Student: The target is the Lipocalin-like domain-containing protein from Rufibacter immobilis.

Target sequence: MSMKKRYLFPLSLLPALLLVSCSDDEDAVSKEELLKNKRWNIAALQVTSPSSIDYYQTFAACQRDNFAQFQEGGVLLMDEGATKCNAPTPQQASGTWSLQDDLLHVEGIEALGIPADKLELTLTGITNTTLTANFTQGGLTGTLRMAVQ

Starting minibinder: QSESERNEAFIQAIERMIQELQEMLRREAREEDGKGSRERREEREFLFRFLFRLQQLLARLREERRRQ

Structure prediction before any mutation:
């Protein structure tokens, strides 16, 4: 019995090691966690089909500081940033978002300066500070890049 | 590359896109499968909004070009 008690001492450390192993599972930060609760600016927006246009060139300086924040409960907060292009525009507007695998669905997004009410984005990459996505909407294809403010 | 040359190239890119969108919408109107699902109707609405925004932008850019 005494020898089993000494081996049980190392066995007690196994639960602590299991807790460390759970930390390894936490290394896989989900796309949703990378996306949520950050201030995302549009950094590039390109339409590639049916013809090529750098749509980000259409953004006035006062639009370029607008940001999106993906909040809890599928709320998409949009903010005019430090400058407004039109003084009567509310400082903030609200839309919706959902994410399933790599498919990011957003609605109510005209406050970001995109001429669309909704958009389906296929995430091609996301980090702590950047995201890239492709879209196909209404026969158009293109790419979006966003960066954390 | 002068700013004037970049602006002219951009105006031409917008003009080309407007022509493409108008042709896409015209084809949709002719086809019998234009009795669309909600999804197809939403796609046409997207194209109309995009077209309208580009037309407004083009008018603004042409006016700015005139001013220079």
């Amino acid at each position: 019995m005494s020898m089993k008690k000494r081996y049980l001492f190392p066995l007690s450390l196994l639960p602590a090691l299991l807790l460390v192993s759970c930390s390894d599972d936490e290394d896989a930060v989900s796309k949703e966690e990378l996306l949520k609760n950050k201030r995302w600016n549009i950094a590039a927006l390109q339409v590639t089909s049916p013809s090529s246009i750098d749509y980000y060139q259409t953004f006035a300086a006062c639009q370029r500081d607008n940001f999106a924040q993906f909040q809890e409960g599928g709320v998409l907060l949009m903010d005019e940033g430090a400058t407004k292009c039109n003084a009567p525009t509310p400082q903030q507007a609200s839309g919706t978002w959902s994410l399933q695998d790599d498919l990011l669905h957003v609605e109510g997004i005209e406050a970001l300066g995109i001429p669309a009410d909704k958009l389906e984005l296929t995430l091609t990459g996301i980090t702590n500070t950047t995201l890239t996505a492709n879209f196909t909407q209404g026969g158009l294809t293109g790419t979006l890049r966003m960066a954390v403010q | 590359q002068s700013e004037s040359e970049r602006n002219e190239a951009f105006i031409q890119a917008i003009e080309r896109m407007i022509q493409e969108l108008q042709e896409m919408l015209r084809r949709e109107a002719r086809e019998e499968d234009g009795k669309g699902s909600r999804e197809r109707r939403e796609e046409r609405e997207f194209l109309f909004r995009f077209l309208f925004r580009l037309q407004q932008l083009l008018a603004r850019l042409r006016e700015e070009r005139r001013r220079q």

All structures and binding outcomes here are computed predictions, not measurements.

Round one changes the binder's I to H at position 14, E to D at 43 and R to Q at 53. What happens?

Tutor: It ranks worse, so the start remains the working design. Binder Q53 trades arginine's hydrogen bond to the target's G113 backbone for one to Y55. H14 adds target T58, D43 keeps target G138, and binder F10 loses target I53. No single cause stands out.

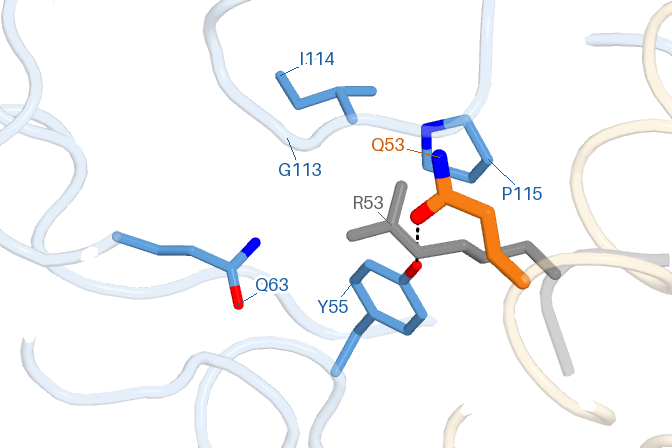
R to Q at position 53 near target Y55, G113 and P115, with the old side chain gray, the new orange and target residues blue. Dashes in these pictures mark polar contacts in a single prediction; only those that persist from model to model count as bonds in the text.

Student: What about E to M at position 20, M to R at 24 and F to Y at 46?

Tutor: Predicted binding is greatly reduced, with no reliable placement to examine. Originally, binder E20 and M24 touch target P50, and F46 lies against target A116, Q137, G138 and L140. Added charge or a hydroxyl may suit these largely nonpolar contacts poorly.

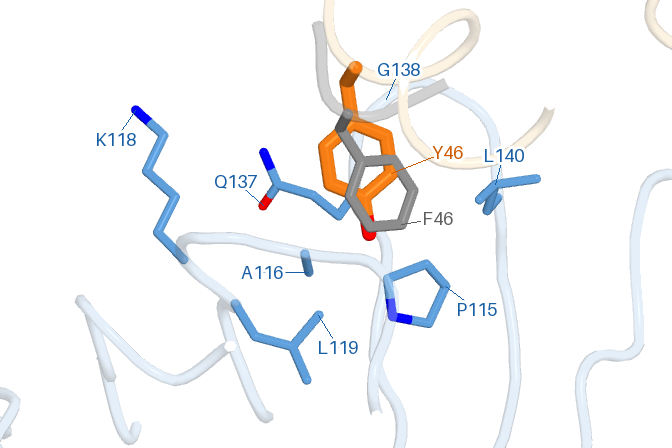
F to Y at position 46, with target A116, Q137, G138 and L140.

Student: And E to A at position 20 alone?

Tutor: That ranks better and becomes the working design. Both residues rest on target P50, so alanine probably helps by keeping the contact without placing a charge beside the nonpolar ring.

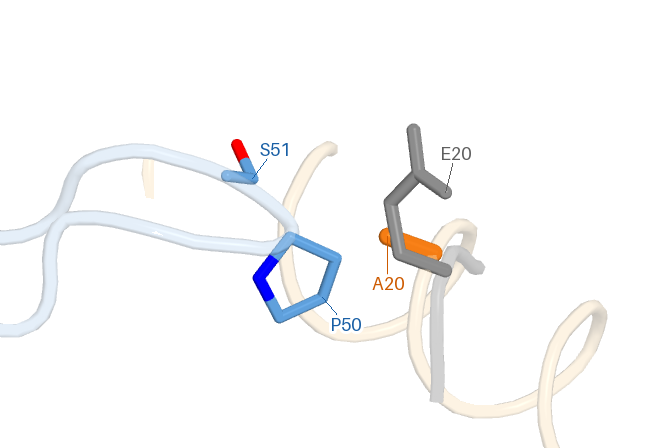
E to A at position 20, with target P50 and S51.

Student: Next come A to Q at position 13, E to R at 45 and F to V at 50.

Tutor: Predicted binding is improved, and all three carry forward. On the first helix, Q13 reaches target I53 and hydrogen-bonds to the D54 backbone. On the second, R45 forms a salt bridge with target D117, which glutamate would repel. V50 gives up much of phenylalanine's packing on target Y55 and P115, while binder L21 gains target L140. The credit can't be divided.

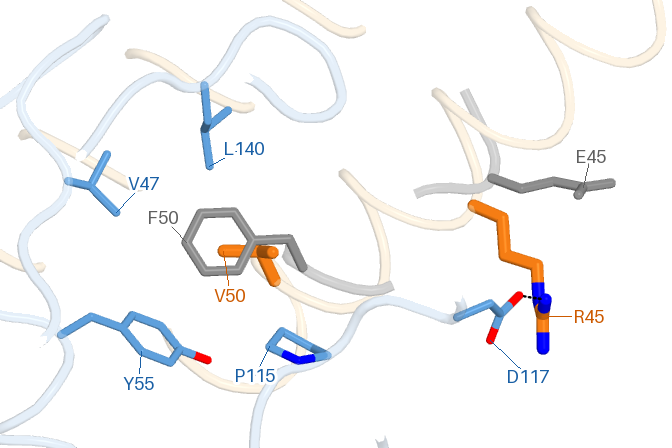
F to V at position 50 and E to R at 45, with target Y55, P115, D117 and L140.

Student: How about E to D at position 31, F to M at 48 and L to V at 57?

Tutor: This outperforms in silico and becomes the working design. Positions 31 and 48 make no lasting target contact, and V57 touches target T58 as leucine does. Binder L54 gains packing on target Y55, which may contribute.

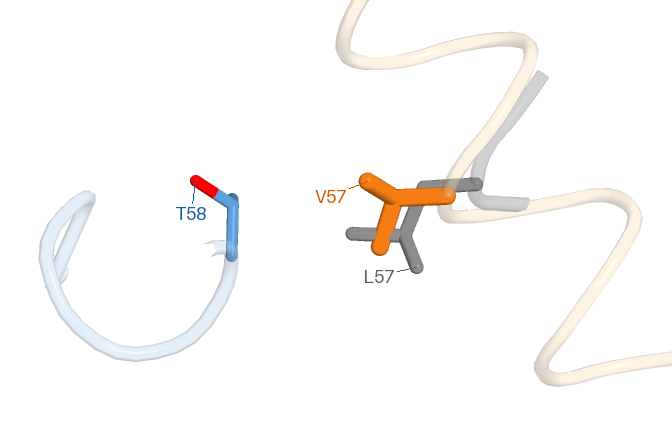
L to V at position 57, with target T58.

Student: Q to E at position 13, I to T at 14 and R to E at 53?

Tutor: Predicted binding is essentially unchanged, so the working design stays. E13 preserves glutamine's contacts, and position 14 still only grazes target I53. Binder E53 hydrogen-bonds to target Y55, but the R45 salt bridge disappears, perhaps offsetting that.

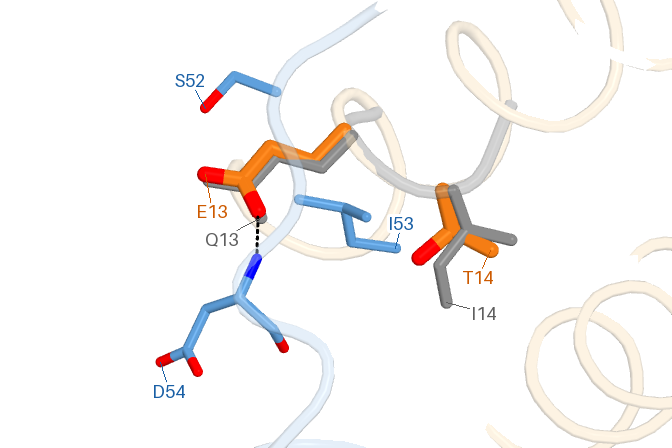
Q to E at position 13 and I to T at 14, with target S52, I53 and D54.

Student: What does M to L at position 24 do?

Tutor: It ranks about the same and isn't kept. Leucine retains target P50 but misses G139 and L140, so methionine's extra reach seems dispensable.

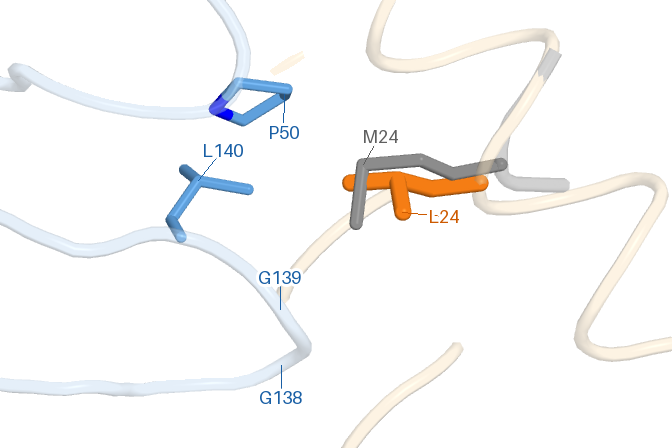
M to L at position 24, with target P50, G139 and L140.

Student: Now I to E at position 14, M to N at 17 and E to D at 42.

Tutor: The design ranks far worse. Binder M17 lies against target V47, P50, S51 and I53; asparagine gains hydrogen bonds but loses V47 and P50. The shorter D42 loses the salt bridge to target K118, and E14 has no stable contact. Lost packing and charge pairing could both matter.

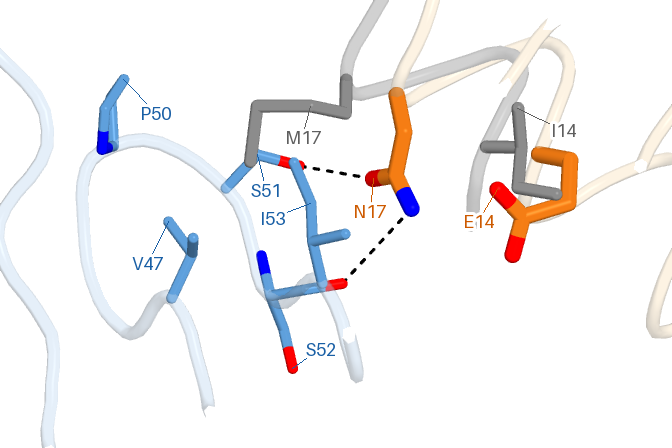
M to N at position 17 and I to E at 14, with target V47, P50, S51 and I53.

Student: And R to H at position 53?

Tutor: Predicted binding holds level, leaving the working design in place. Arginine only brushes the target here, whereas histidine hydrogen-bonds to target Y55 and packs against T58 and P115. Extra contacts need not improve a prediction.

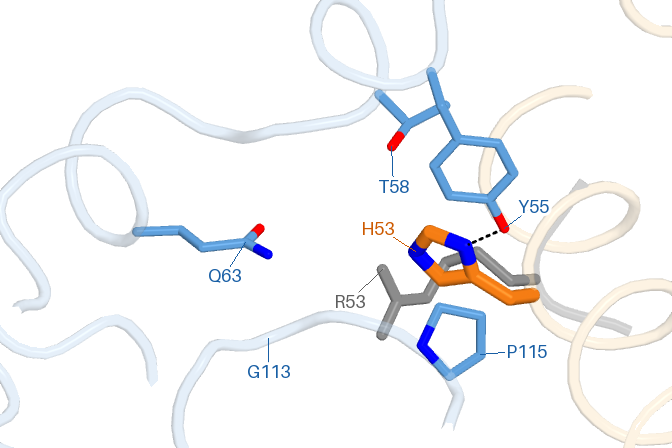
R to H at position 53, with target Y55, T58 and P115.

Student: A to G at position 20, L to M at 47 and V to T at 57?

Tutor: These underperform in silico. M47 settles against target G138 and T57 keeps target T58, but G20 nearly loses target P50. Glycine lacks alanine's methyl and tends to loosen helices, a plausible cost.

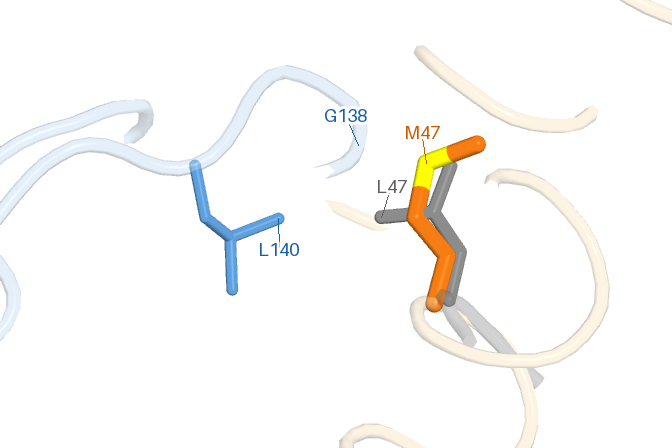
L to M at position 47, with target G138 and L140.

Student: What follows from Q to N at position 13, E to H at 42 and R to Q at 53?

Tutor: The ranking barely moves, and nothing is kept. N13 loses target I53 and D54. H42 replaces its salt bridge with packing on target K118 and a hydrogen bond to Q137, while binder Q53 bonds to target Y55. Gains may balance losses.

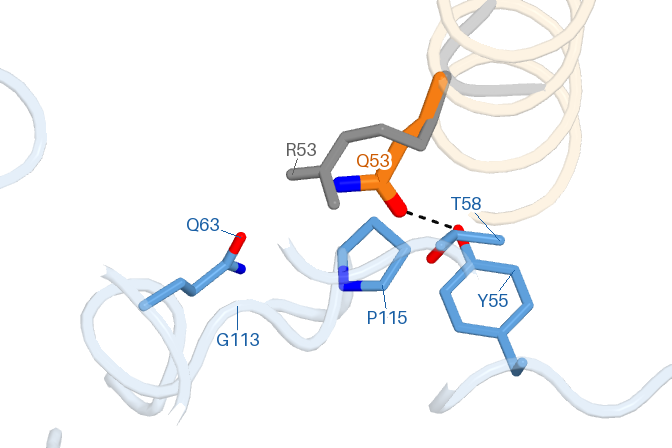
R to Q at position 53, with target Y55 and P115.

Student: Then E to A at position 3, F to L at 10 and M to N at 17?

Tutor: By the model, this is much less likely to bind. Position 3 makes no steady contact, binder L10 loses phenylalanine's hold on target T58, and N17 again gives up target V47 and P50. The recurring loss makes position 17 a suspect.

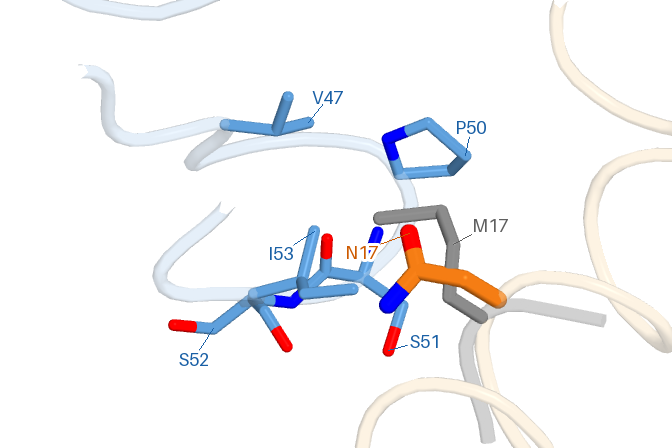
M to N at position 17, with target V47, P50, S51 and I53.

Student: Q to R at position 12, M to Q at 17 and E to D at 43?

Tutor: Predicted binding is reduced. Position 12 stays off the interface and D43 keeps target G138, though binder F46 loses it. Q17, nearer methionine's length but polar, also misses target V47 and P50.

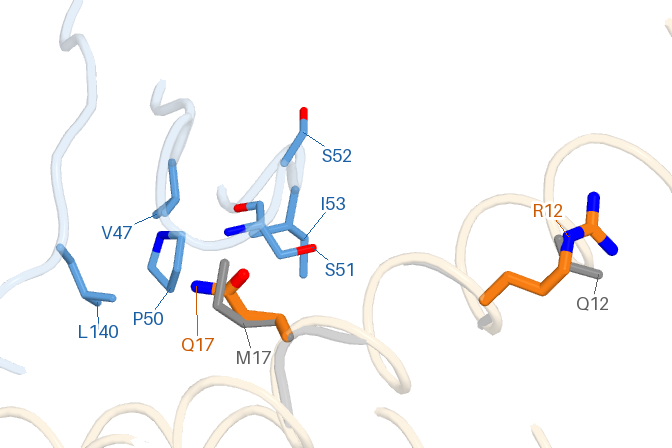
M to Q at position 17 and Q to R at 12, with target V47, P50, S51 and I53.

Student: Suppose M to Q at position 17 comes with S to R at 4 and G to A at 36.

Tutor: It also ranks worse. Positions 4 and 36 have no steady target contact, which points toward Q17. Its hydrogen bond to the target's S51 backbone apparently cannot replace methionine's packing.

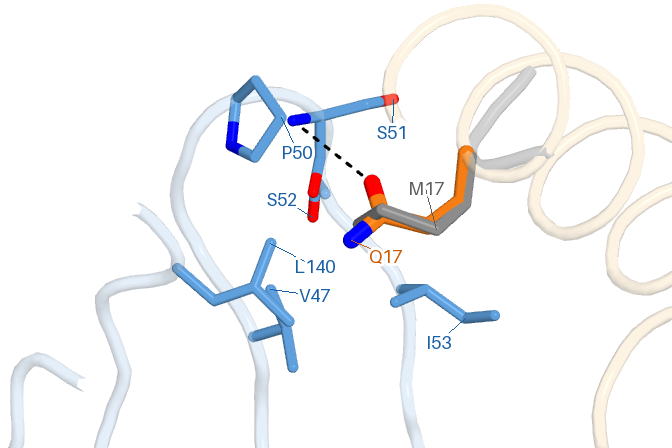
M to Q at position 17, with target V47, P50, S51 and I53.

Student: What about M to Y at position 17, M to Y at 24 and F to W at 46?

Tutor: Predicted binding drops sharply. Y17 keeps methionine's partners, Y24 loses target G139 and L140, and W46 keeps most of phenylalanine's, adding a hydrogen bond to the target's P115 backbone. Binder L21 and V50 both lose target L140, so the larger rings may disturb neighboring packing.

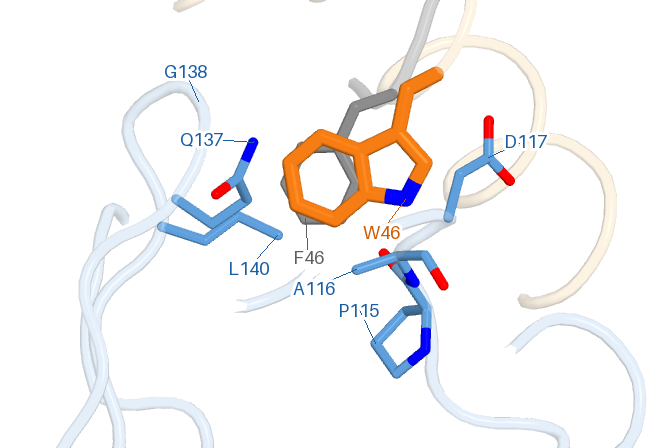
F to W at position 46, with target P115, A116, Q137 and L140.

Student: M to H at position 17, E to Y at 43 and R to S at 49?

Tutor: The combination underperforms in silico. H17 retains target V47 and P50 and adds hydrogen bonds, while Y43 keeps target G138. However, binder S49 loses arginine's salt bridges to target E110 and D117, and R45 loses D117 too. Leaving those acids unpaired may be the cost.

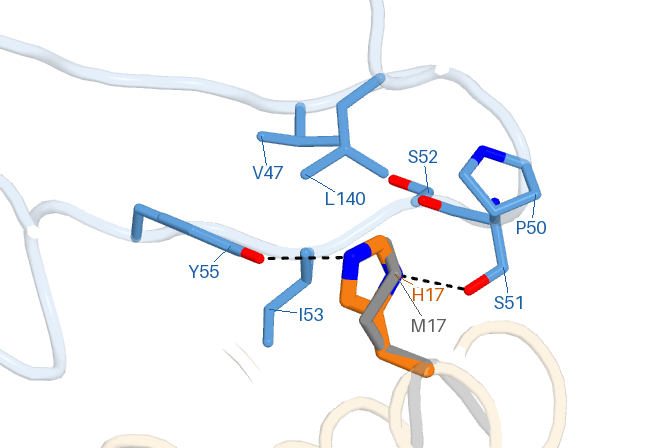
M to H at position 17, with target V47, P50, S51 and Y55.

Student: Q to L at position 13, E to T at 43 and F to H at 46?

Tutor: This ranks far worse, and its position on the target is too uncertain to read. Leucine cannot make Q13's side-chain hydrogen bond, and histidine is more polar than F46, but both explanations are guesses.

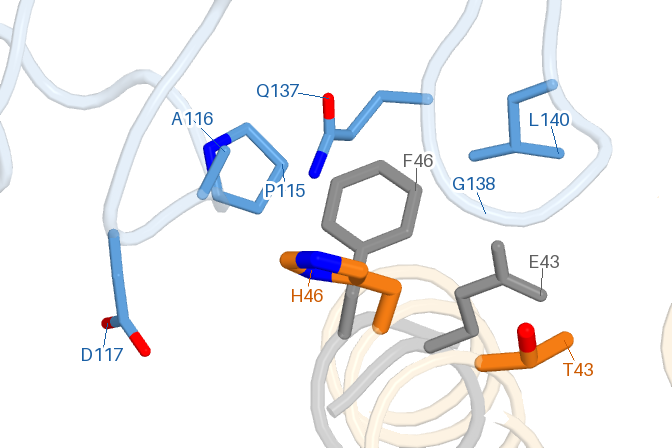
F to H at position 46 and E to T at 43, with target A116, Q137, G138 and L140.

Student: And L to V at position 21?

Tutor: Predicted binding is about unchanged, and leucine stays. The shorter valine no longer reaches target L140, suggesting this contact is optional.

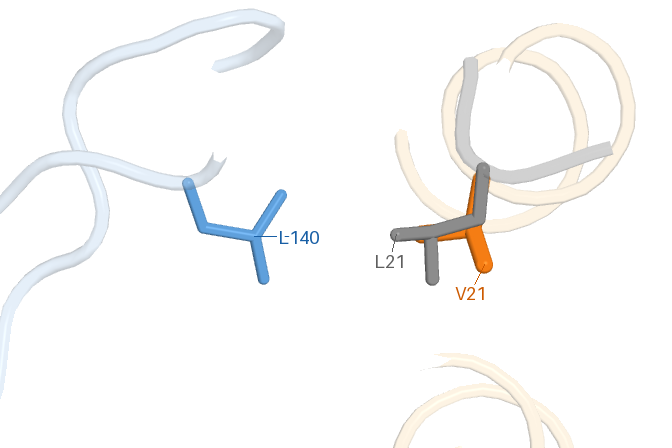
L to V at position 21, with target L140.

Student: What of F to L at position 46, R to S at 53 and L to D at 54?

Tutor: The model finds it less likely to bind. L46 loses target P115, G138 and L140, and binder S53 only skims P115. Binder D54 hydrogen-bonds to target Y55 but loses leucine's packing on target I53. Thinner nonpolar packing is a likely cause.

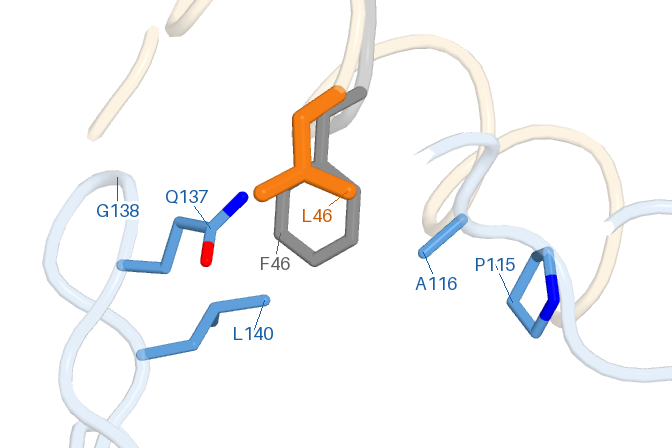
F to L at position 46, with target P115, G138 and L140.

Student: Which design comes out best?

Tutor: The working design from round five, carrying the mutations of rounds three, four and five. It ranks far better than the start, with a confidently predicted interface.

Final sequence: QSESERNEAFIQQIERMIQALQEMLRREARDEDGKGSRERREERRFLMRVLFRLQQVLARLREERRRQ

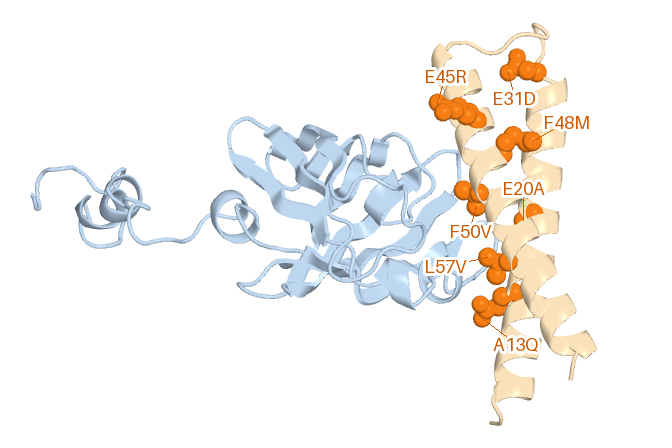
The final complex, with the target pale blue, the binder pale orange and side chains differing from the start as orange spheres.

Student: So what does this target want from a binder?

Tutor: The predictions favor nonpolar packing on its loops, flanked by charge pairs. Binder M17 covers target V47, P50, S51 and I53, while F46 covers target P115, A116 and Q137 through L140, apart from G139. Every round replacing either ranks worse, though always with accompanying mutations. Binder F10 and L54 add nonpolar packing around target I53, and alanine at 20 is favored over glutamate beside target P50.

Arginines at binder positions 45 and 49 pair with target D117, R49 also with E110, and binder E42 meets target K118. Binder positions 21, 24 and 53 tolerate the single mutations tried. The predictions argue against polar or bulkier replacements at 17 and 46, shrinking F46, removing R49's charge, and trading nonpolar packing for hydrogen bonds.